# Tuning a helical minibinder against a Nitrobacteraceae transcriptional regulator

The target is a transcriptional regulator from Nitrobacteraceae, or possibly one domain of it. The binding site spans helices and loops, mixing nonpolar prolines, leucines and a tryptophan with several positively charged side chains.

Target sequence: MVMDGKKPNIIERAIELAGGSEAALARATGLSQPLIHKAKNSGRAGPRLALAIHHFSNGKIPASEIRPDLWRRPQDVPPPAKQPEVAA

The binder is a 64-residue miniprotein that meets this site with two helices.

Starting sequence: MSEEKYREFRRRARKLIDEYIEDMDEIAELAASATSPSAKKALEKDARENTEFMIDEMKKLAAQ

The predicted pose of the binder on its target:
């Protein structure tokens, strides 16, 4: 009943997956809260946020769904940027 | 303006600029590998919107 008339956009879905707040998605993605807030309100993400959501969610919210103009299929999304991981 | 507030403004402004540069670097990397005109046009729009976002956030910061 209280959820009628609320259709979460894809960014709101990412926020919910991260823990339900813009701050939680900011922590999960490493992007700023103002950037996430703008994306939540528009339902649209720039490419860096779209990639971060794809990778944070392990493809559950794929960048190809967020930005079909940039990536047609989930497998077209590149792997995460190189991490500065040296052999332990 | 107190020294503490001035230092806080500089810190926030730098962080905003750093984020802008990171977003523009990603856009440029994708544009270099893009093969379709529609993807290139979308990335040009992304660059414009990212610039407008940075300007708007800087204006908010300056108004504090």
């Amino acid at each position: 009943m209280v959820m009628d008339g609320k259709k979460p956009n894809i960014i709101e879905r990412a926020i919910e997956l991260a823990g339900g707040s813009e701050a939680a998605l900011a922590r999960a993605t490493g992007l700023s809260q103002p950037l996430i807030h703008k994306a939540k309100n528009s339902g649209r993400a720039g490419p860096r946020l779209a990639l971060a959501i794809h990778h944070f969610s392990n493809g559950k919210i794929p960048a190809s769904e967020i930005r079909p103009d940039l990536w047609r299929r989930p497998q077209d999304v590149p792997p995460p940027a190189k991490q500065p991981e040296v052999a332990a | 303006m107190s020294e503490e507030k001035y230092r806080e403004f500089r810190r926030r402004a730098r962080k905003l600029i750093d984020e802008y540069i990171e977003d523009m670097d990603e856009i440029a990397e994708l544009a270099a590998s893009a093969t379709s005109p529609s993807a290139k046009k979308a990335l040009e729009k992304d660059a414009r919107e990212n610039t407008e976002f940075m300007i708007d956030e800087m204006k908010k910061l300056a108004a504090q």

All structures and binding outcomes here are computed, and none has been measured. Each mutant is compared with its parent, the best design up to that point, and every substitution is in the binder.

## Ala39Arg/Asp46Glu

Ala39Arg/Asp46Glu is expected to be a much weaker binder than the starting design. In the parent's second helix, Ala39 only grazes target Asp69 and Leu70, while Asp46 rests against target Pro47 and forms a salt bridge with Arg67. The mutant cannot be placed reliably. Glutamate's extra length may spoil that fit, though the new arginine could also be responsible.

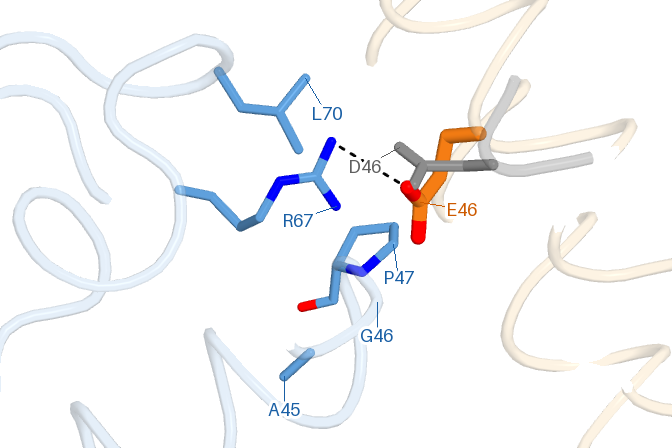
Asp46Glu, with the old side chain in gray, the new one in orange, and target residues including Pro47, Arg67 and Leu70 in blue. These views use one predicted model apiece and draw its polar contacts as dashes; the description keeps to bonds found in a majority of the models.

## Ala39Leu/Phe53Leu

Ala39Leu/Phe53Leu underperforms badly in silico. Leu39 reaches target Leu70, but Leu53 loses the phenylalanine's contact with target Pro34, keeping Leu35 and Lys38. Binder Glu19 also loses its hydrogen bond to the backbone of target Ser32. A leucine may be too small to cover the patch beneath the aromatic ring.

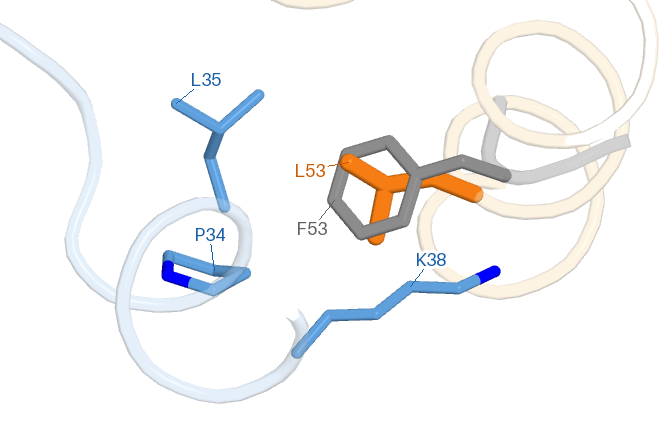
Phe53Leu beside target Pro34, Leu35 and Lys38.

## Ala39Leu/Asp46Pro

With Ala39Leu/Asp46Pro, a far weaker binder is expected. It docks differently: Leu39 lies against target Pro78 and Ala81, and Pro46 meets target Trp71 instead of Pro47 and Arg67. Proline cannot form the aspartate's salt bridge and tends to break helices, either of which could explain the move.

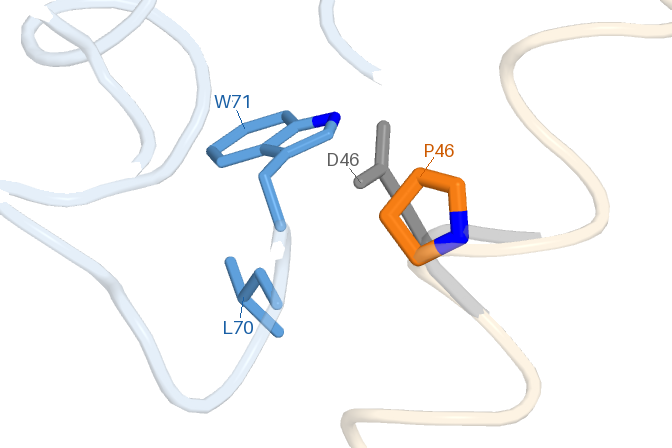
Asp46Pro near target Leu70 and Trp71, with the parent overlaid on the new pose.

## Glu49Asp/Phe53Trp

Glu49Asp/Phe53Trp underperforms the parent in silico. Asp49 keeps the salt bridge to target Arg44 and adds a backbone hydrogen bond to target Lys38, while Trp53 covers the same residues as the phenylalanine. These contacts do not explain the decline.

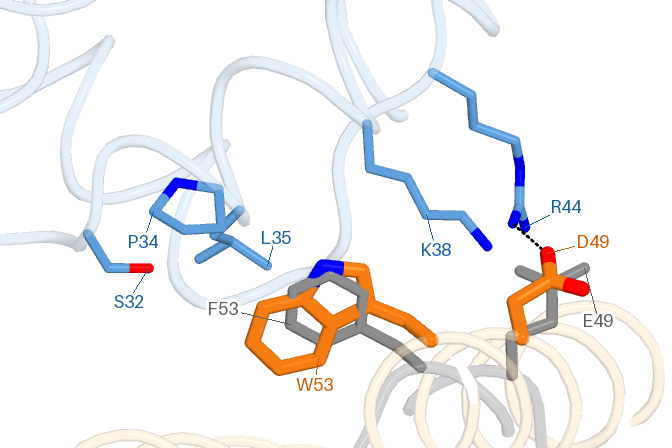
Phe53Trp and Glu49Asp with target Pro34, Leu35, Lys38 and Arg44.

## Glu22Asp/Leu30Tyr

Glu22Asp/Leu30Tyr is expected to be a much weaker binder. In the first helix, the shorter Asp22 still touches target Arg48 but loses the salt bridge. Tyr30 keeps the leucine's contact with target Trp71 while trading Pro47 for Leu51. Binder Asp46 also comes off target Pro47, suggesting that the bulky ring may disturb packing around this proline.

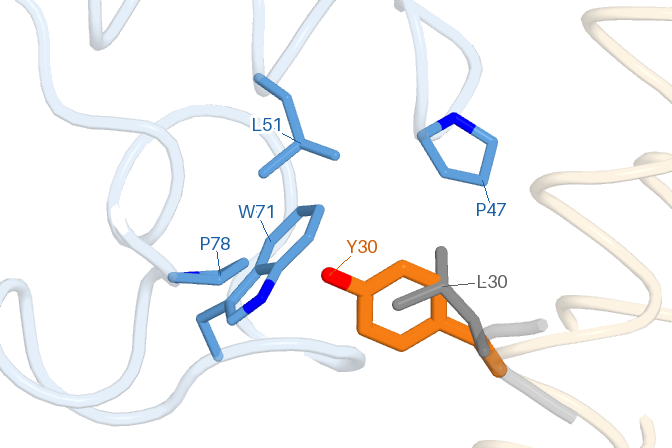
Leu30Tyr among target Pro47, Leu51, Trp71 and Pro78.

## Ala42Val/Glu49Lys

In silico, Ala42Val/Glu49Lys underperforms by a wide margin. Val42 touches target Leu70, whereas the alanine touched Asp69. Lys49 replaces a salt bridge to target Arg44 with a nearby positive charge. Repulsion is a plausible cause, although the valine's share is unknown.

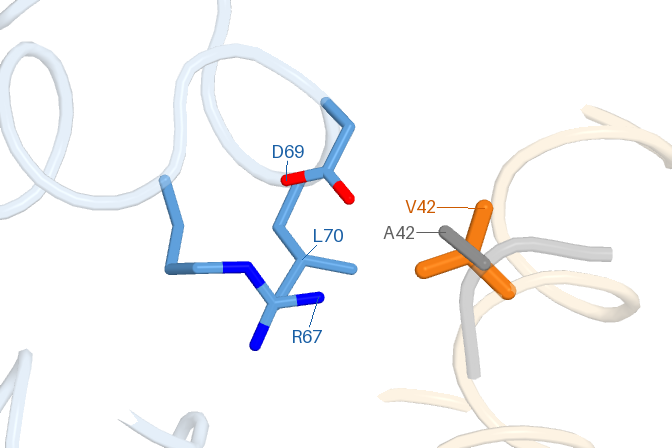
Ala42Val next to target Arg67, Asp69 and Leu70.

## Leu43Met/Glu49Pro

Leu43Met/Glu49Pro is expected to be a far weaker binder. The parent sets Leu43 against target Leu70 and pairs Glu49 with target Arg44, but no dependable complex emerges for the mutant. A proline inside the second helix probably distorts it, obscuring any effect of the methionine.

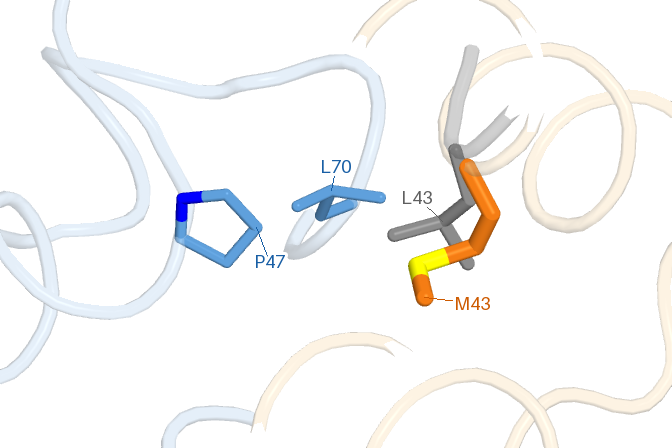
Leu43Met with target Pro47 and Leu70.

## Asp23Gln/Glu49Ile

Asp23Gln/Glu49Ile roughly matches the parent in silico and is not kept. Gln23 stays against target Arg48 without the aspartate's salt bridge, and Ile49 gives up the bridge to target Arg44, hardly reaching the surface. Meanwhile, binder Glu26 pairs with Arg48, and binder Glu19 gains contact with target Leu31. These gains may compensate, and neither original bridge appears essential.

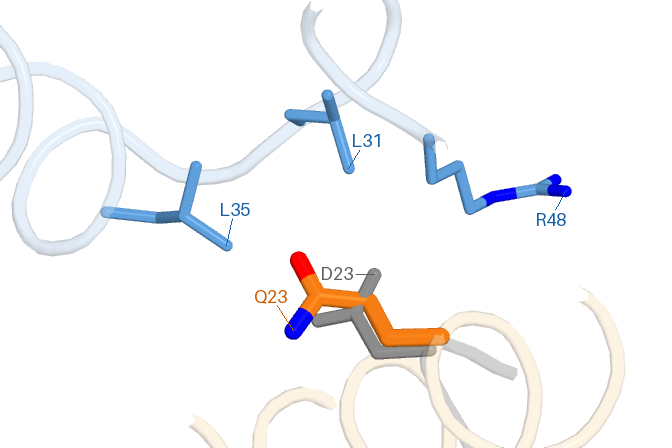
Asp23Gln near target Leu31, Leu35 and Arg48.

## Ile27Arg/Phe53Ala

Ile27Arg/Phe53Ala heavily underperforms in silico, and its position on the target is uncertain. Arginine brings a charge to where Ile27 met target Pro47, while alanine removes the ring that covered target Pro34, Leu35 and Lys38. Losing either nonpolar contact could be costly.

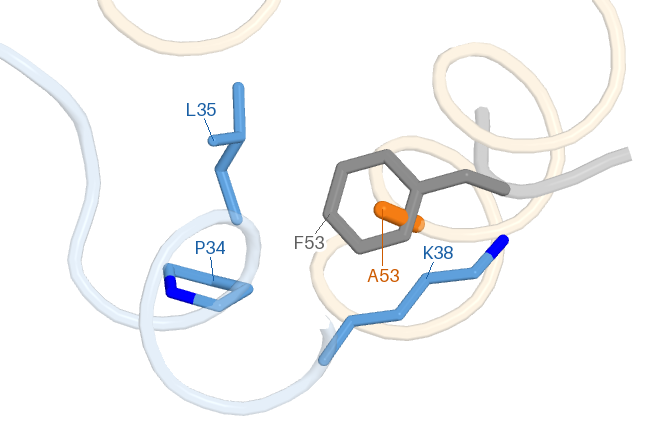
Phe53Ala opposite target Pro34, Leu35 and Lys38.

## Glu19Ile/Ile27Tyr

A much weaker binder is expected from Glu19Ile/Ile27Tyr, which has no trustworthy docked structure. Isoleucine's side chain cannot reproduce the hydrogen bonds from Glu19 to target Ser32, and tyrosine may be too large for Ile27's place against target Pro47.

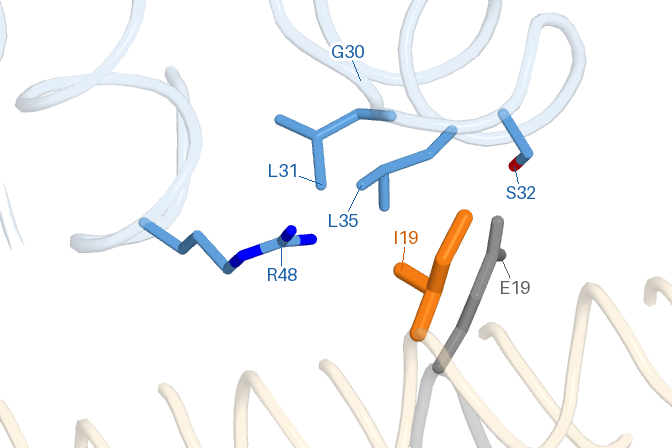
Glu19Ile with target Leu31, Ser32, Leu35 and Arg48.

## Glu19Leu/Glu22Gln

Glu19Leu/Glu22Gln greatly underperforms the parent in silico. It removes the carboxylates that hydrogen-bond to target Ser32 and pair with target Arg48, and no convincing binding mode is found. Those polar links may help to position the first helix.

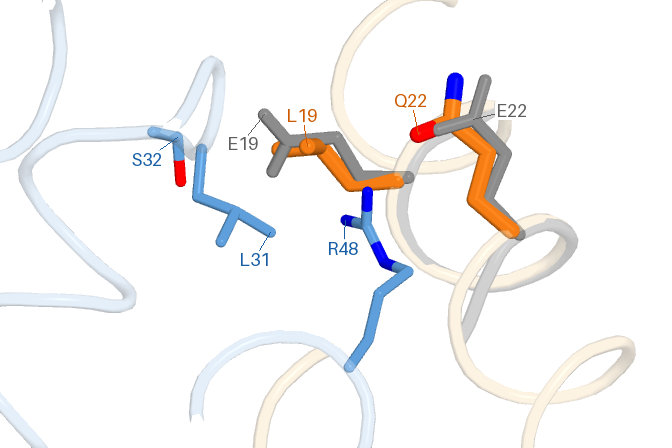
Glu19Leu/Glu22Gln overlaid on the parent's pose, beside target Leu31, Ser32 and Arg48.

## Glu19Asp/Glu22Ser

Glu19Asp/Glu22Ser is expected to be a weaker binder. Asp19 leaves target Ser32 and forms a salt bridge with target Arg48, which Ser22 touches but can no longer pair with. Since the arginine still has an acidic partner, the cost may lie in losing glutamate's reach to Ser32.

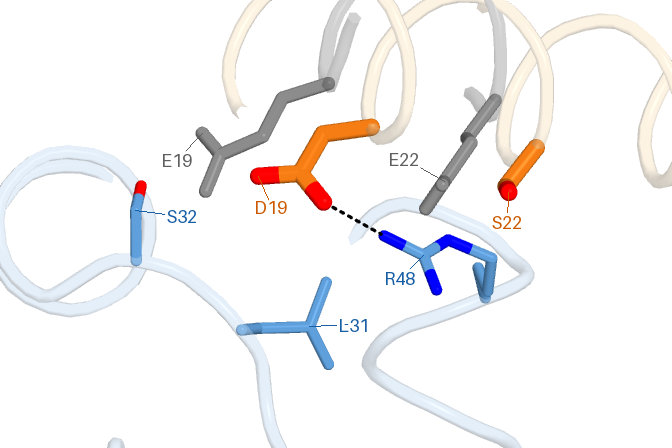
Glu19Asp/Glu22Ser with target Leu31, Ser32 and Arg48.

## Glu26Thr/Ala39Lys

Glu26Thr/Ala39Lys outperforms the starting design in silico and becomes the parent. Thr26 keeps contact with target Arg48 and shifts from Leu51 to Pro47. Where alanine scarcely reached, Lys39 lies along target Leu70 and hydrogen-bonds to its backbone. Lysine's long hydrocarbon stem and terminal amine seem suited to this loop, but either substitution could supply the gain.

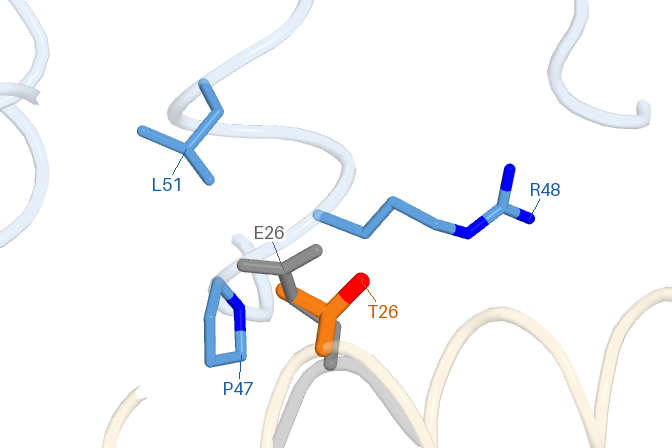
Glu26Thr against target Pro47, Arg48 and Leu51.

## Glu22Met/Leu30Phe

Against the new parent, Glu22Met/Leu30Phe underperforms in silico. Met22 touches target Arg48, as the glutamate does, and Phe30 adds target Leu51 and Pro78 to the leucine's Pro47 and Trp71. The broader contact does not explain the drop. The ring may fit awkwardly, or the negative charge near Arg48 may be missed.

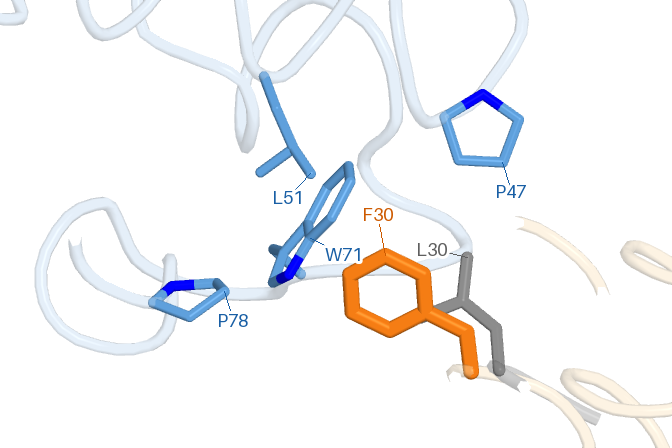
Leu30Phe among target Pro47, Leu51, Trp71 and Pro78.

## Ile27Phe/Leu43Ile

Ile27Phe/Leu43Ile is expected to be a far weaker binder. Phe27 still meets target Pro47, but Ile43 nearly loses the leucine's contact with target Leu70. Isoleucine branches closer to the backbone, which may limit its reach, and the larger ring at position 27 could crowd the interface.

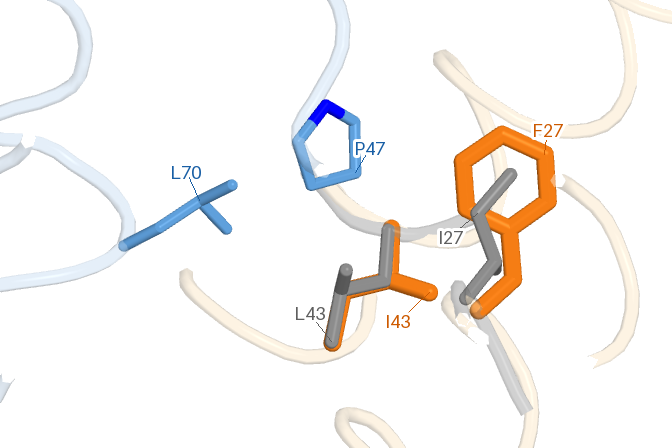
Leu43Ile and Ile27Phe with target Pro47 and Leu70.

## Asp23Asn/Lys40Arg

Asp23Asn/Lys40Arg is expected to be a stronger binder, and both substitutions pass into the parent. Asn23 stays against target Arg48, exchanging a salt bridge for a hydrogen bond, and binder Glu19 also loses a bridge to that arginine. Neither side chain at position 40 touches the target consistently. A neutral amide may suit this acid-rich stretch of the binder, though an indirect effect of Arg40 remains possible.

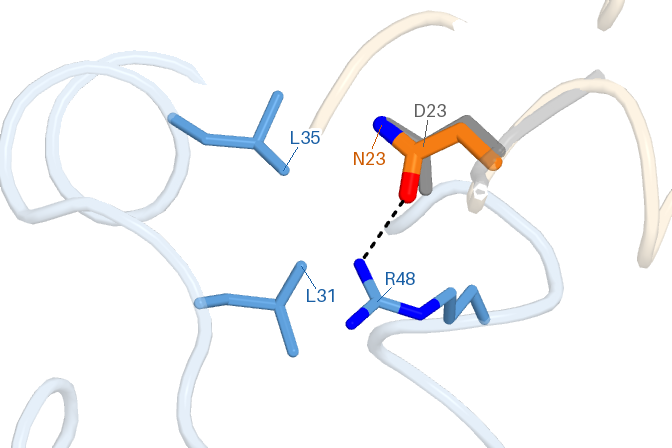
Asp23Asn near target Leu31, Leu35 and Arg48.

## Glu22Ala/Leu43Gln

Glu22Ala/Leu43Gln underperforms its parent in silico. Ala22 touches target Arg48 without the glutamate's salt bridge. Polar Gln43 loses the leucine's hold on target Leu70, and binder Lys39 lets go of that residue too, suggesting that Leu43 helps to seat this end of the helix.

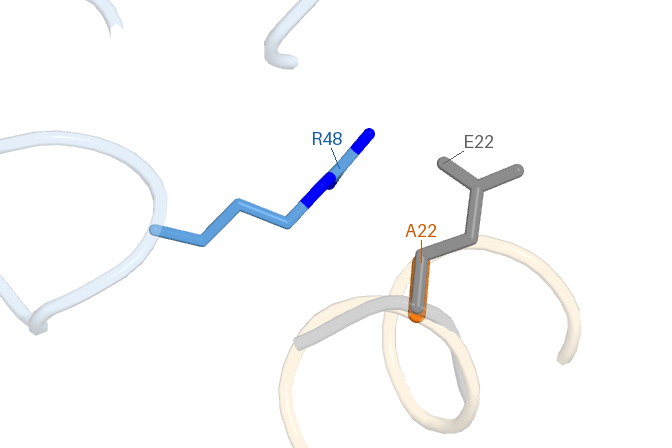
Glu22Ala beside target Arg48.

## What this target wants from a binder

The best design overall carries Asp23Asn/Glu26Thr/Ala39Lys/Lys40Arg. It outperforms the start in silico, and its interface is predicted with confidence.

Final sequence: MSEEKYREFRRRARKLIDEYIENMDTIAELAASATSPSKRKALEKDARENTEFMIDEMKKLAAQ

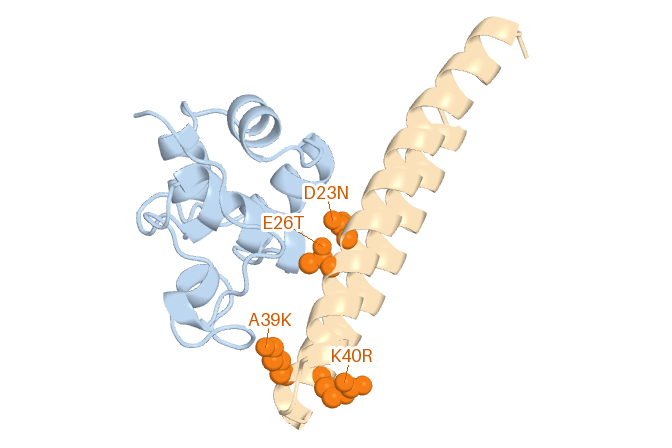
The final complex, with the target in pale blue, the binder in pale orange and the substituted side chains as orange spheres.

Because substitutions come in pairs, preferences at single positions are inferences. For the nonpolar contacts, the predictions favor binder Ile27 and Leu30 around target Pro47, binder Leu43 against target Leu70, and binder Phe53 over target Pro34, Leu35 and Lys38.

Around these, they favor glutamate at binder position 19 to hydrogen-bond with target Ser32, and aspartate at 46 to pair with target Arg44 and Arg67. Target Arg48 is best served by the binder's acidic Glu22 alongside neutral Asn23 and Thr26, while binder Lys39 reaches the backbone of target Leu70. Binder Glu49 pairs with target Arg44, but that bridge appears dispensable.

The predictions disfavor prolines within the binder's second helix, aromatic rings at 27 or 30, a positive charge at 27 or 49, and shorter or nonpolar replacements for Glu19. Even conservative substitutions at 43, 46 and 53 appear only in mutants expected to be weaker, so side-chain shape seems to matter there as well as chemistry.